User: Which surface of the target does this nanobody cover?

Model: It covers a patch of short helices, loops and strand on 3-hydroxyacyl-[acyl-carrier-protein] dehydratase from an unclassified Prevotella. Every structure here is computed, as is every verdict on whether binding rises, falls or holds.

User: These are the sequences, numbered sequentially rather than by an antibody scheme.

Target: MKLINDFFEIVSKESGEGTLKCKVRLHPEHFIYQAHFPGNPVTPGVCLVQMAAEILGQEYQQSLMLSLLKNIKFKKIVHPEDEPTFVFTKVVKAEGMLSANVSIEDEESQYVKMSLQYMCDHSNV

Starting nanobody: EVQLVESGGGLVQAGGSLRLSCAASGFTFGYVEMYWYRQAPGKEREWVAAILNDDDRFYADSVKGRFTISRDNSKNTVYLQMNSLKPEDTAVYYCNVAALGRSLRIYIYWGQGTQVTVSS

This is the structural model for those sequences.
Amino acid sequence: MKLINDFFEIVSKESGEGTLKCKVRLHPEHFIYQAHFPGNPVTPGVCLVQMAAEILGQEYQQSLMLSLLKNIKFKKIVHPEDEPTFVFTKVVKAEGMLSANVSIEDEESQYVKMSLQYMCDHSNV
Amino acid sequence: EVQLVESGGGLVQAGGSLRLSCAASGFTFGYVEMYWYRQAPGKEREWVAAILNDDDRFYADSVKGRFTISRDNSKNTVYLQMNSLKPEDTAVYYCNVAALGRSLRIYIYWGQGTQVTVSS
């Protein structure tokens, strides 16, 4: 299931010196919120992890397969009305692997911090 | 085949306690998040509690301080300890699992629910 432009959209993107910042807007009408979490909607952590992969994969034009998720820490629930920024740092691409540190945050809160490593799929995008 | 089975529901007087269990089977342990939801008669299903992959725990405001979520990964089981129960807690309680596969595929599963009834 692909989330970009369905579950969420990118509203702004900034890059420079090994950092990518990507502000997103979530779609509260999406099936994940409406069918699974209608009364008090929360963004599942699995969706946040996949959003990070899709944003990073789009930036590097690669299909990514999760190899390792470490040092994940959830600090605050993301609700569909929040507009957090995904901040990617220490992005390293080597020998068919892509890794990054990711912070999901806004001006007031930190939501999640994690370190992700992906295997790059040989399939064209 | 993934199956979620809730248990521990029942009838209890206000101020009492219940412990719900949700046993999960048929999936590989890796990245897993576990949630409790509830649905009272005539209302939408609402989120109650979450225990995320890192064991961070979150609660809806209506249950904070009264409910505790926990899990036993060796048994693939999530628990909801419900204390100081109120008639407003009367609902069917549902276990929900969200998991992430190796290809970044998202899997979401629901249990059948267990009835909790709190009498005044």
């Amino acid at each position: 299931m692909k989330l970009i432009n369905d579950f969420f959209e990118i509203v702004s993107k900034e890059s420079g010196e090994g950092t990518l910042k990507c502000k997103v807007r979530l779609h509260p009408e999406h099936f994940i919120y409406q069918a699974h979490f209608p009364g008090n909607p929360v963004t599942p952590g699995v969706c946040l992890v996949q959003m990070a992969a899709e944003i990073l994969g789009q930036e590097y034009q690669q299909s990514l397969m999760l190899s390792l998720l470490k040092n994940i820490k959830f600090k605050k629930i993301v609700h569909p009305e929040d507009e957090p920024t995904f901040v990617f740092t220490k992005v390293v691409k080597a020998e068919g692997m892509l890794s990054a540190n990711v912070s999901i945050e806004d001006e007031e809160s930190q939501y999640v911090k994690m370190s992700l490593q992906y295997m790059c799929d040989h399939s064209n995008v | 085949e993934v199956q979620l089975v809730e248990s521990g529901g029942g009838l209890v007087q206000a101020g009492g306690s219940l412990r719900l269990s949700c046993a999960a089977s048929g999936f590989t342990f890796g990245y897993v998040e576990m949630y409790w939801y509830r649905q009272a008669p005539g209302k939408e299903r609402e989120w109650v509690a979450a225990i995320l992959n890192d064991d961070d725990r979150f609660y809806a405001d209506s249950v904070k301080g009264r409910f505790t979520i926990s899990r036993d990964n060796s048994k693939n089981t999530v628990y909801l300890q419900m204390n100081s129960l109120k008639p407003e807690d009367t609902a069917v309680y549902y276990c929900n699992v969200a998991a992430l596969g190796r290809s970044l595929r998202i899997y979401i599963y629901w249990g059948q629910g267990t009835q909790v009834t709190v009498s005044s």

Each round mutates the parent, the best nanobody so far. The first tries Y35I in CDR1, where tyrosine grazes target V42, P44 and G45. Does it outperform the parent?

Model: No, it is predicted to underperform badly, with no reliable binding pose. The tyrosine may matter more than its light contacts suggest.

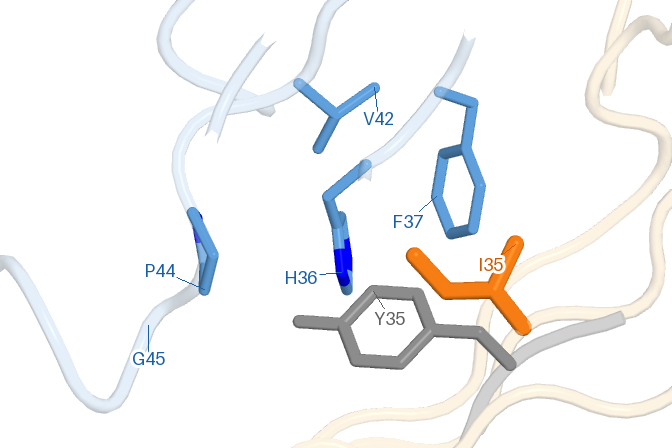
Y35I near target V42, P44 and G45, with the old side chain gray, the new one orange and target residues blue. Each close-up shows one of several predicted models, with close polar atoms joined by dashes; the text counts only contacts that most of the models share.

User: Next come Y31S and E33T in CDR1. Y31 rests on target V46, V49, L69 and I72, while E33 hydrogen-bonds to the backbone of target G45 and V46. Do they reduce affinity?

Model: Yes, predicted affinity drops sharply, and no convincing pose emerges. Both shorter side chains may fall short of the target, but their effects cannot be separated.

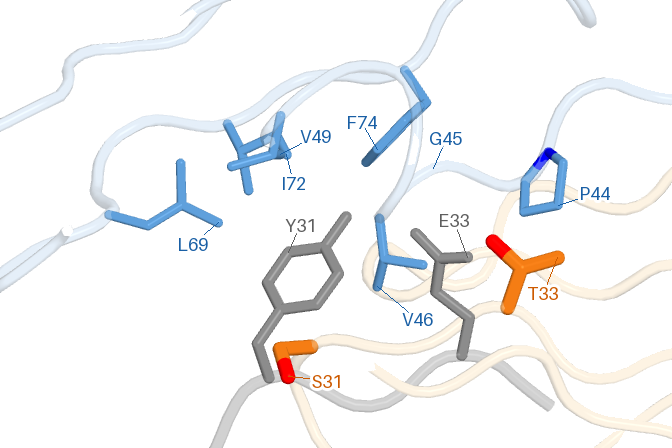
Y31S and E33T near target G45, V46, L69 and I72.

User: A98 in CDR3 touches target V46. Is A98W an upgrade?

Model: No, it is a large predicted downgrade. Tryptophan adds target I32 and P44, but binder W47, D56 and F58 each lose a contact. Its bulk probably shifts the nanobody.

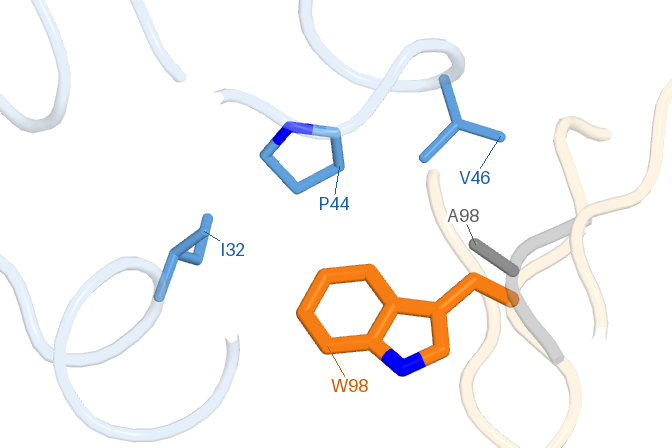
A98W near target I32, P44 and V46.

User: Does E33Y alone, replacing that backbone-bonding glutamate, hold the target more firmly?

Model: No, much less firmly in the model. Tyrosine lies against target G45, V46 and F74 without either hydrogen bond. That backbone likely wants a carboxylate to accept bonds from its amides.

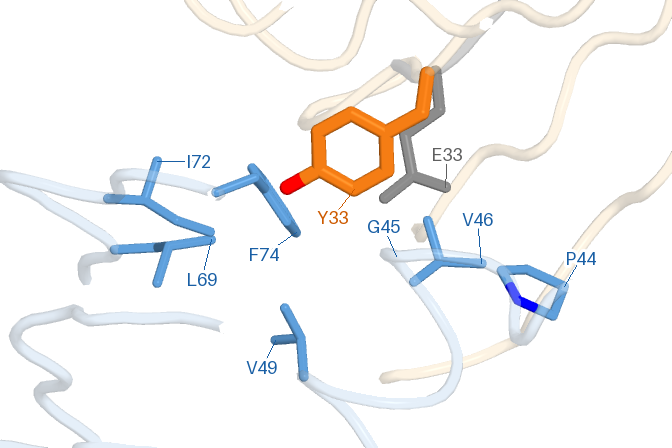
E33Y near target G45, V46 and F74.

User: D56 in CDR2 forms a salt bridge with target K73 and a hydrogen bond to the F74 backbone. What should D56F do?

Model: It is expected to diminish binding. Phenylalanine touches target F74 and K75, which apparently cannot repay the loss of both polar interactions.

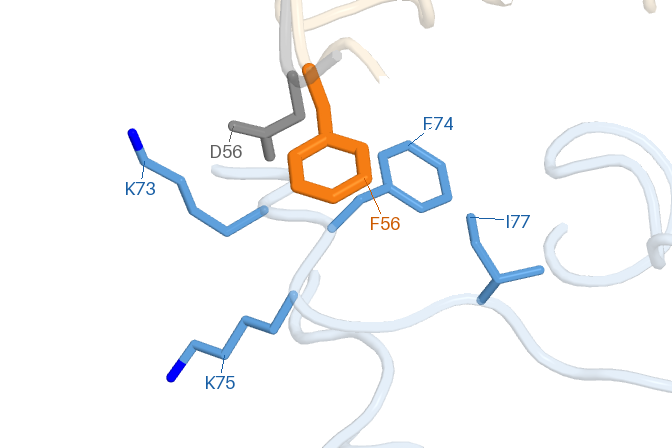
D56F near target K73, F74 and K75.

User: Would Y35R, replacing the lightly touching tyrosine, beat the parent?

Model: No, it is predicted to fall far behind. Arginine finds no stable contact, and binder D54 loses its bond to the target F74 backbone. As with isoleucine, the missing ring may be the cost.

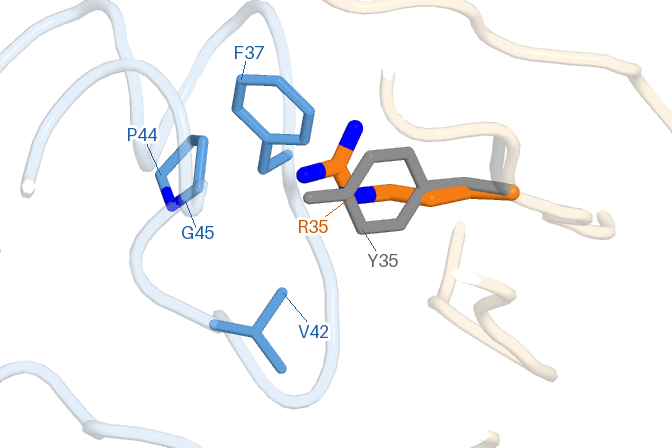
Y35R near target F37, V42, P44 and G45.

User: Y31W and Y35D replace the tyrosines beside target V46 and V42, respectively. Does affinity fall?

Model: Yes, steeply by prediction, leaving no dependable pose. Earlier losses at position 35 make aspartate a suspect, but tryptophan is not tested alone.

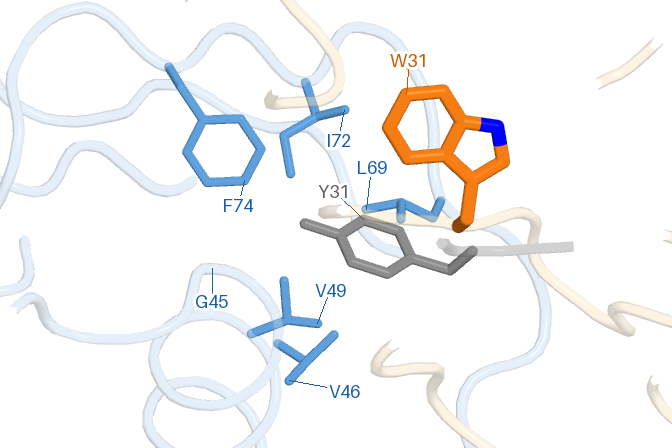
Y31W near target V46, V49, L69 and I72.

User: Is D56Q, at the salt bridge to target K73, a step up?

Model: No, the model makes it a long step down. Glutamine bonds to the backbone of target I72 and F74, but the salt bridge goes, as does binder D54's backbone bond. Polarity without charge seems insufficient.

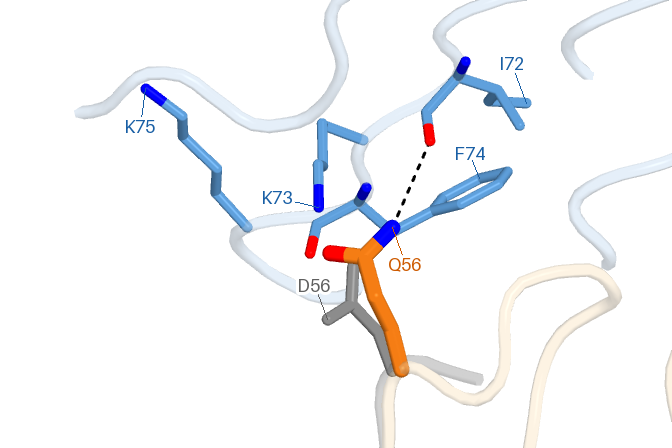
D56Q near target I72, K73 and F74.

User: L52 in CDR2 leans on target F74. Does L52P tighten the hold?

Model: Yes, the predicted hold is firmer, and this becomes the parent. Proline keeps the F74 contact, while binder N53 gains a bond to the target I72 backbone and D54 loses its bond to F74. Proline may set the loop in a better shape.

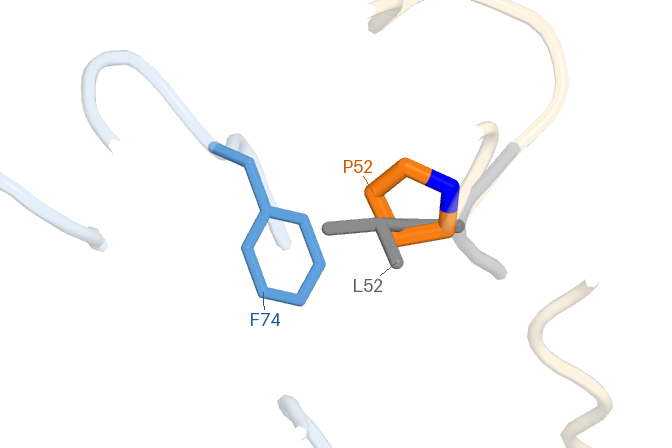
L52P beside target F74.

User: Y31 now touches target V46, L69, I72 and F74. What is the expected effect of Y31R?

Model: Essentially none, so tyrosine stays. Arginine keeps all those contacts except I72, perhaps because its long carbon chain substitutes for the ring.

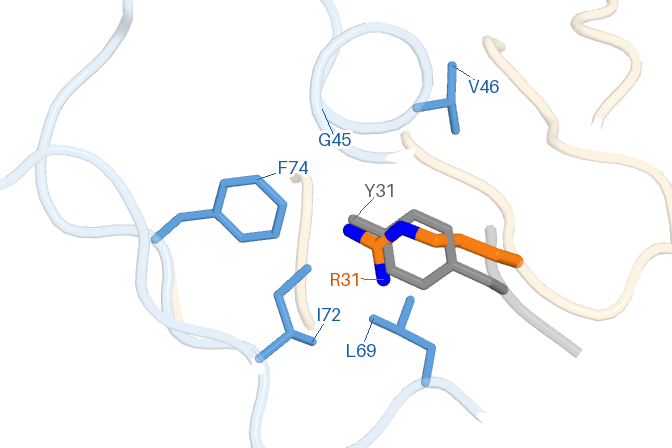
Y31R near target V46, L69, I72 and F74.

User: M34 in CDR1 has no lasting target contact. Does M34Y outdo the parent?

Model: Yes, it is predicted to bind better and is carried forward. Tyrosine makes no lasting contact either, and binder L100 loses target L66, so the contacts do not explain the gain.

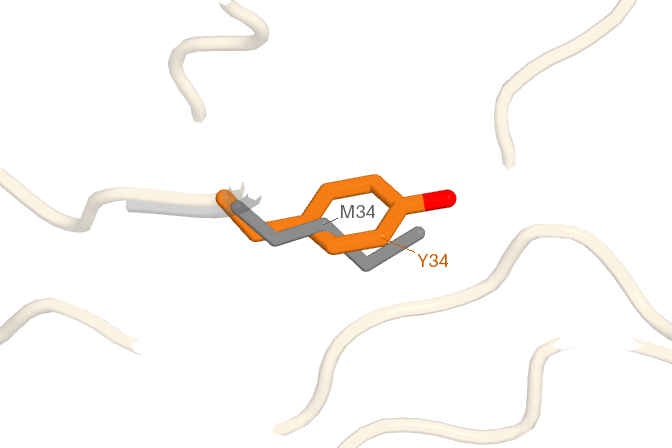
M34Y, with no target residue close enough to draw.

User: Does P52W, replacing the proline against target F74, weaken binding?

Model: Yes, computed affinity falls greatly. Tryptophan reaches target P44, G45, F74 and I77, yet binder N53 loses its bond to I72. The loop probably rearranges around the large ring.

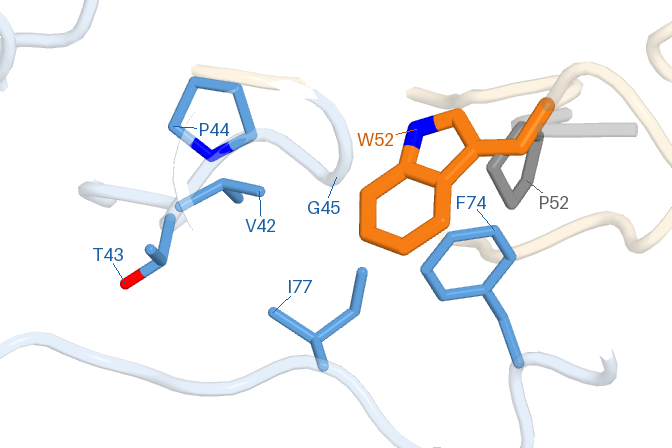
P52W near target P44, G45, F74 and I77.

User: Is P52K, at that same F74 contact, an improvement?

Model: No, it is a predicted downgrade. Lysine still touches target F74, but binder N53's bond again disappears, supporting the idea that proline shapes the loop.

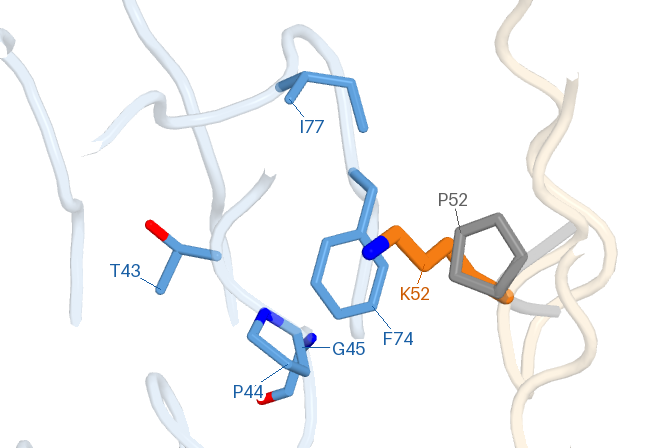
P52K near target P44, G45, F74 and I77.

User: I108 in CDR3 sits against target H36 and F37. Is the target held more firmly with I108M?

Model: No, about as firmly in the model, so isoleucine remains. Methionine touches target P44 instead, apparently an even exchange of nonpolar contacts.

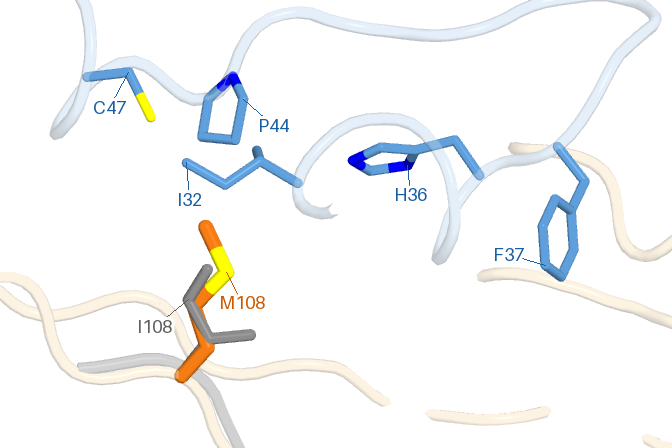
I108M near target H36, F37 and P44.

User: Y35 now meets target F37 and V42 and bonds to the G45 backbone. F58 in CDR2 lies along target F74 through I77. What should Y35R with F58D do?

Model: They are expected to weaken binding greatly. Arginine keeps only F37, and aspartate just brushes I77. Both aromatic contacts may matter, though Y35R already fares badly alone, so F58D's share is unknown.

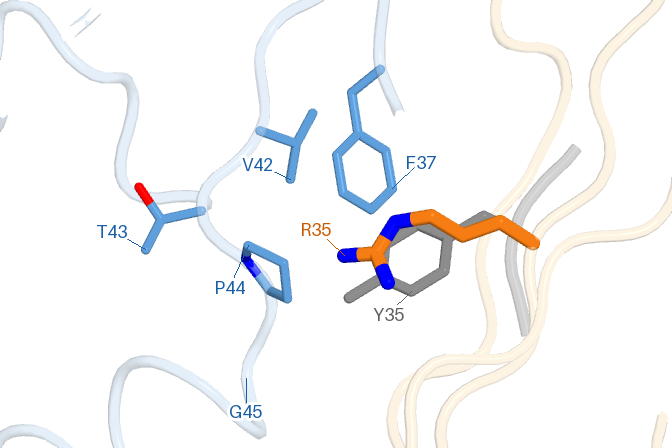
Y35R near target F37, V42 and G45.

User: In CDR3, L104 touches target A53, L66 and Y118, and I106 touches target V46, C47 and Q50. Do L104G and I106W together surpass the parent?

Model: Yes, the pair is predicted to bind better and becomes the parent. Tryptophan keeps isoleucine's partners, adds target M1 and I32, and hydrogen-bonds to Q50. Glycine scarcely reaches L66, while binder S103 meets target M65. The ring may fill spare room and glycine may let the loop adjust, but neither is isolated.

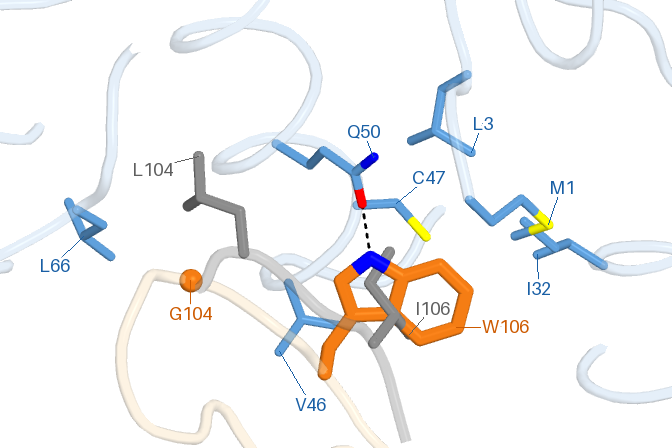
I106W and L104G near target M1, I32, V46, Q50 and L66.

User: D56 pairs with target K73, and A98 touches target V46. Do D56N and A98G lower affinity?

Model: Yes, modelled affinity decreases, so neither is kept. Asparagine retains the F74 backbone bond without the salt bridge, and glycine nearly loses V46. Either could be responsible.

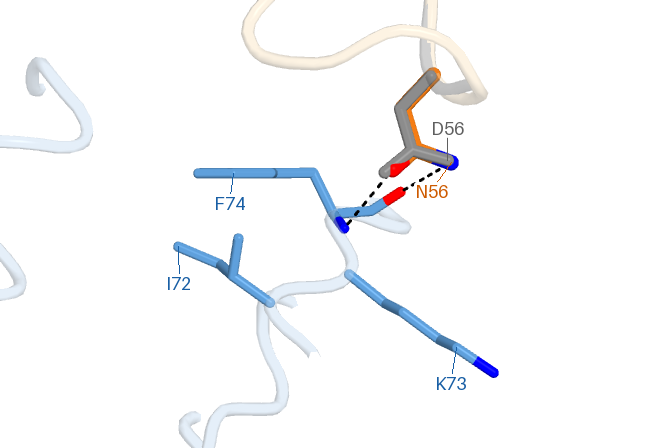
D56N near target I72, K73 and F74.

User: Which design is best overall?

Model: The one carrying M34Y, L52P, L104G and I106W. It is predicted to bind far better than the start, with a confidently modelled interface.

Final nanobody: EVQLVESGGGLVQAGGSLRLSCAASGFTFGYVEYYWYRQAPGKEREWVAAIPNDDDRFYADSVKGRFTISRDNSKNTVYLQMNSLKPEDTAVYYCNVAALGRSGRWYIYWGQGTQVTVSS

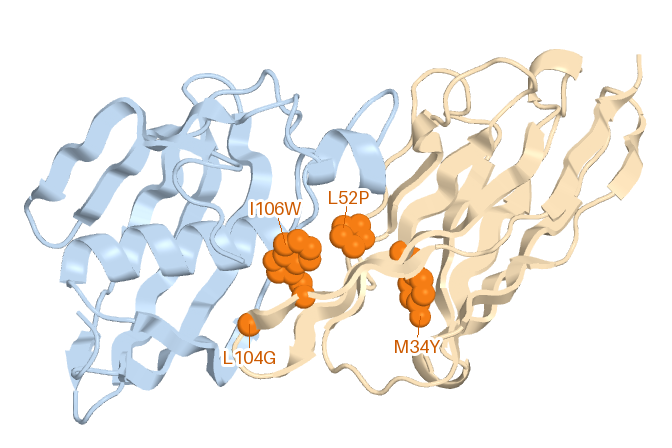
The final complex, with the target pale blue, the binder pale orange and side chains that differ from the start as orange spheres.

User: What does this target want from a binder?

Model: The predictions favor carboxylates at binder positions 33 and 56, one facing the backbone of target G45 and V46, the other pairing with target K73. Around them they favor tyrosine at 35 against target F37 and V42, proline at 52 beside target F74, and a small alanine at 98 against target V46. Binder F58 covers target F74 through I77, though it is never tested alone.

Tyrosine at 34 is favored without an evident contact, as is tryptophan at 106, near target Q50, together with glycine at 104. There is some latitude at 31, which accepts tyrosine or arginine, and at 108, which accepts isoleucine or methionine.

The predictions argue against removing either carboxylate, replacing Y35, or putting tryptophan at 52 or 98, where touching more of the target comes with weaker computed binding.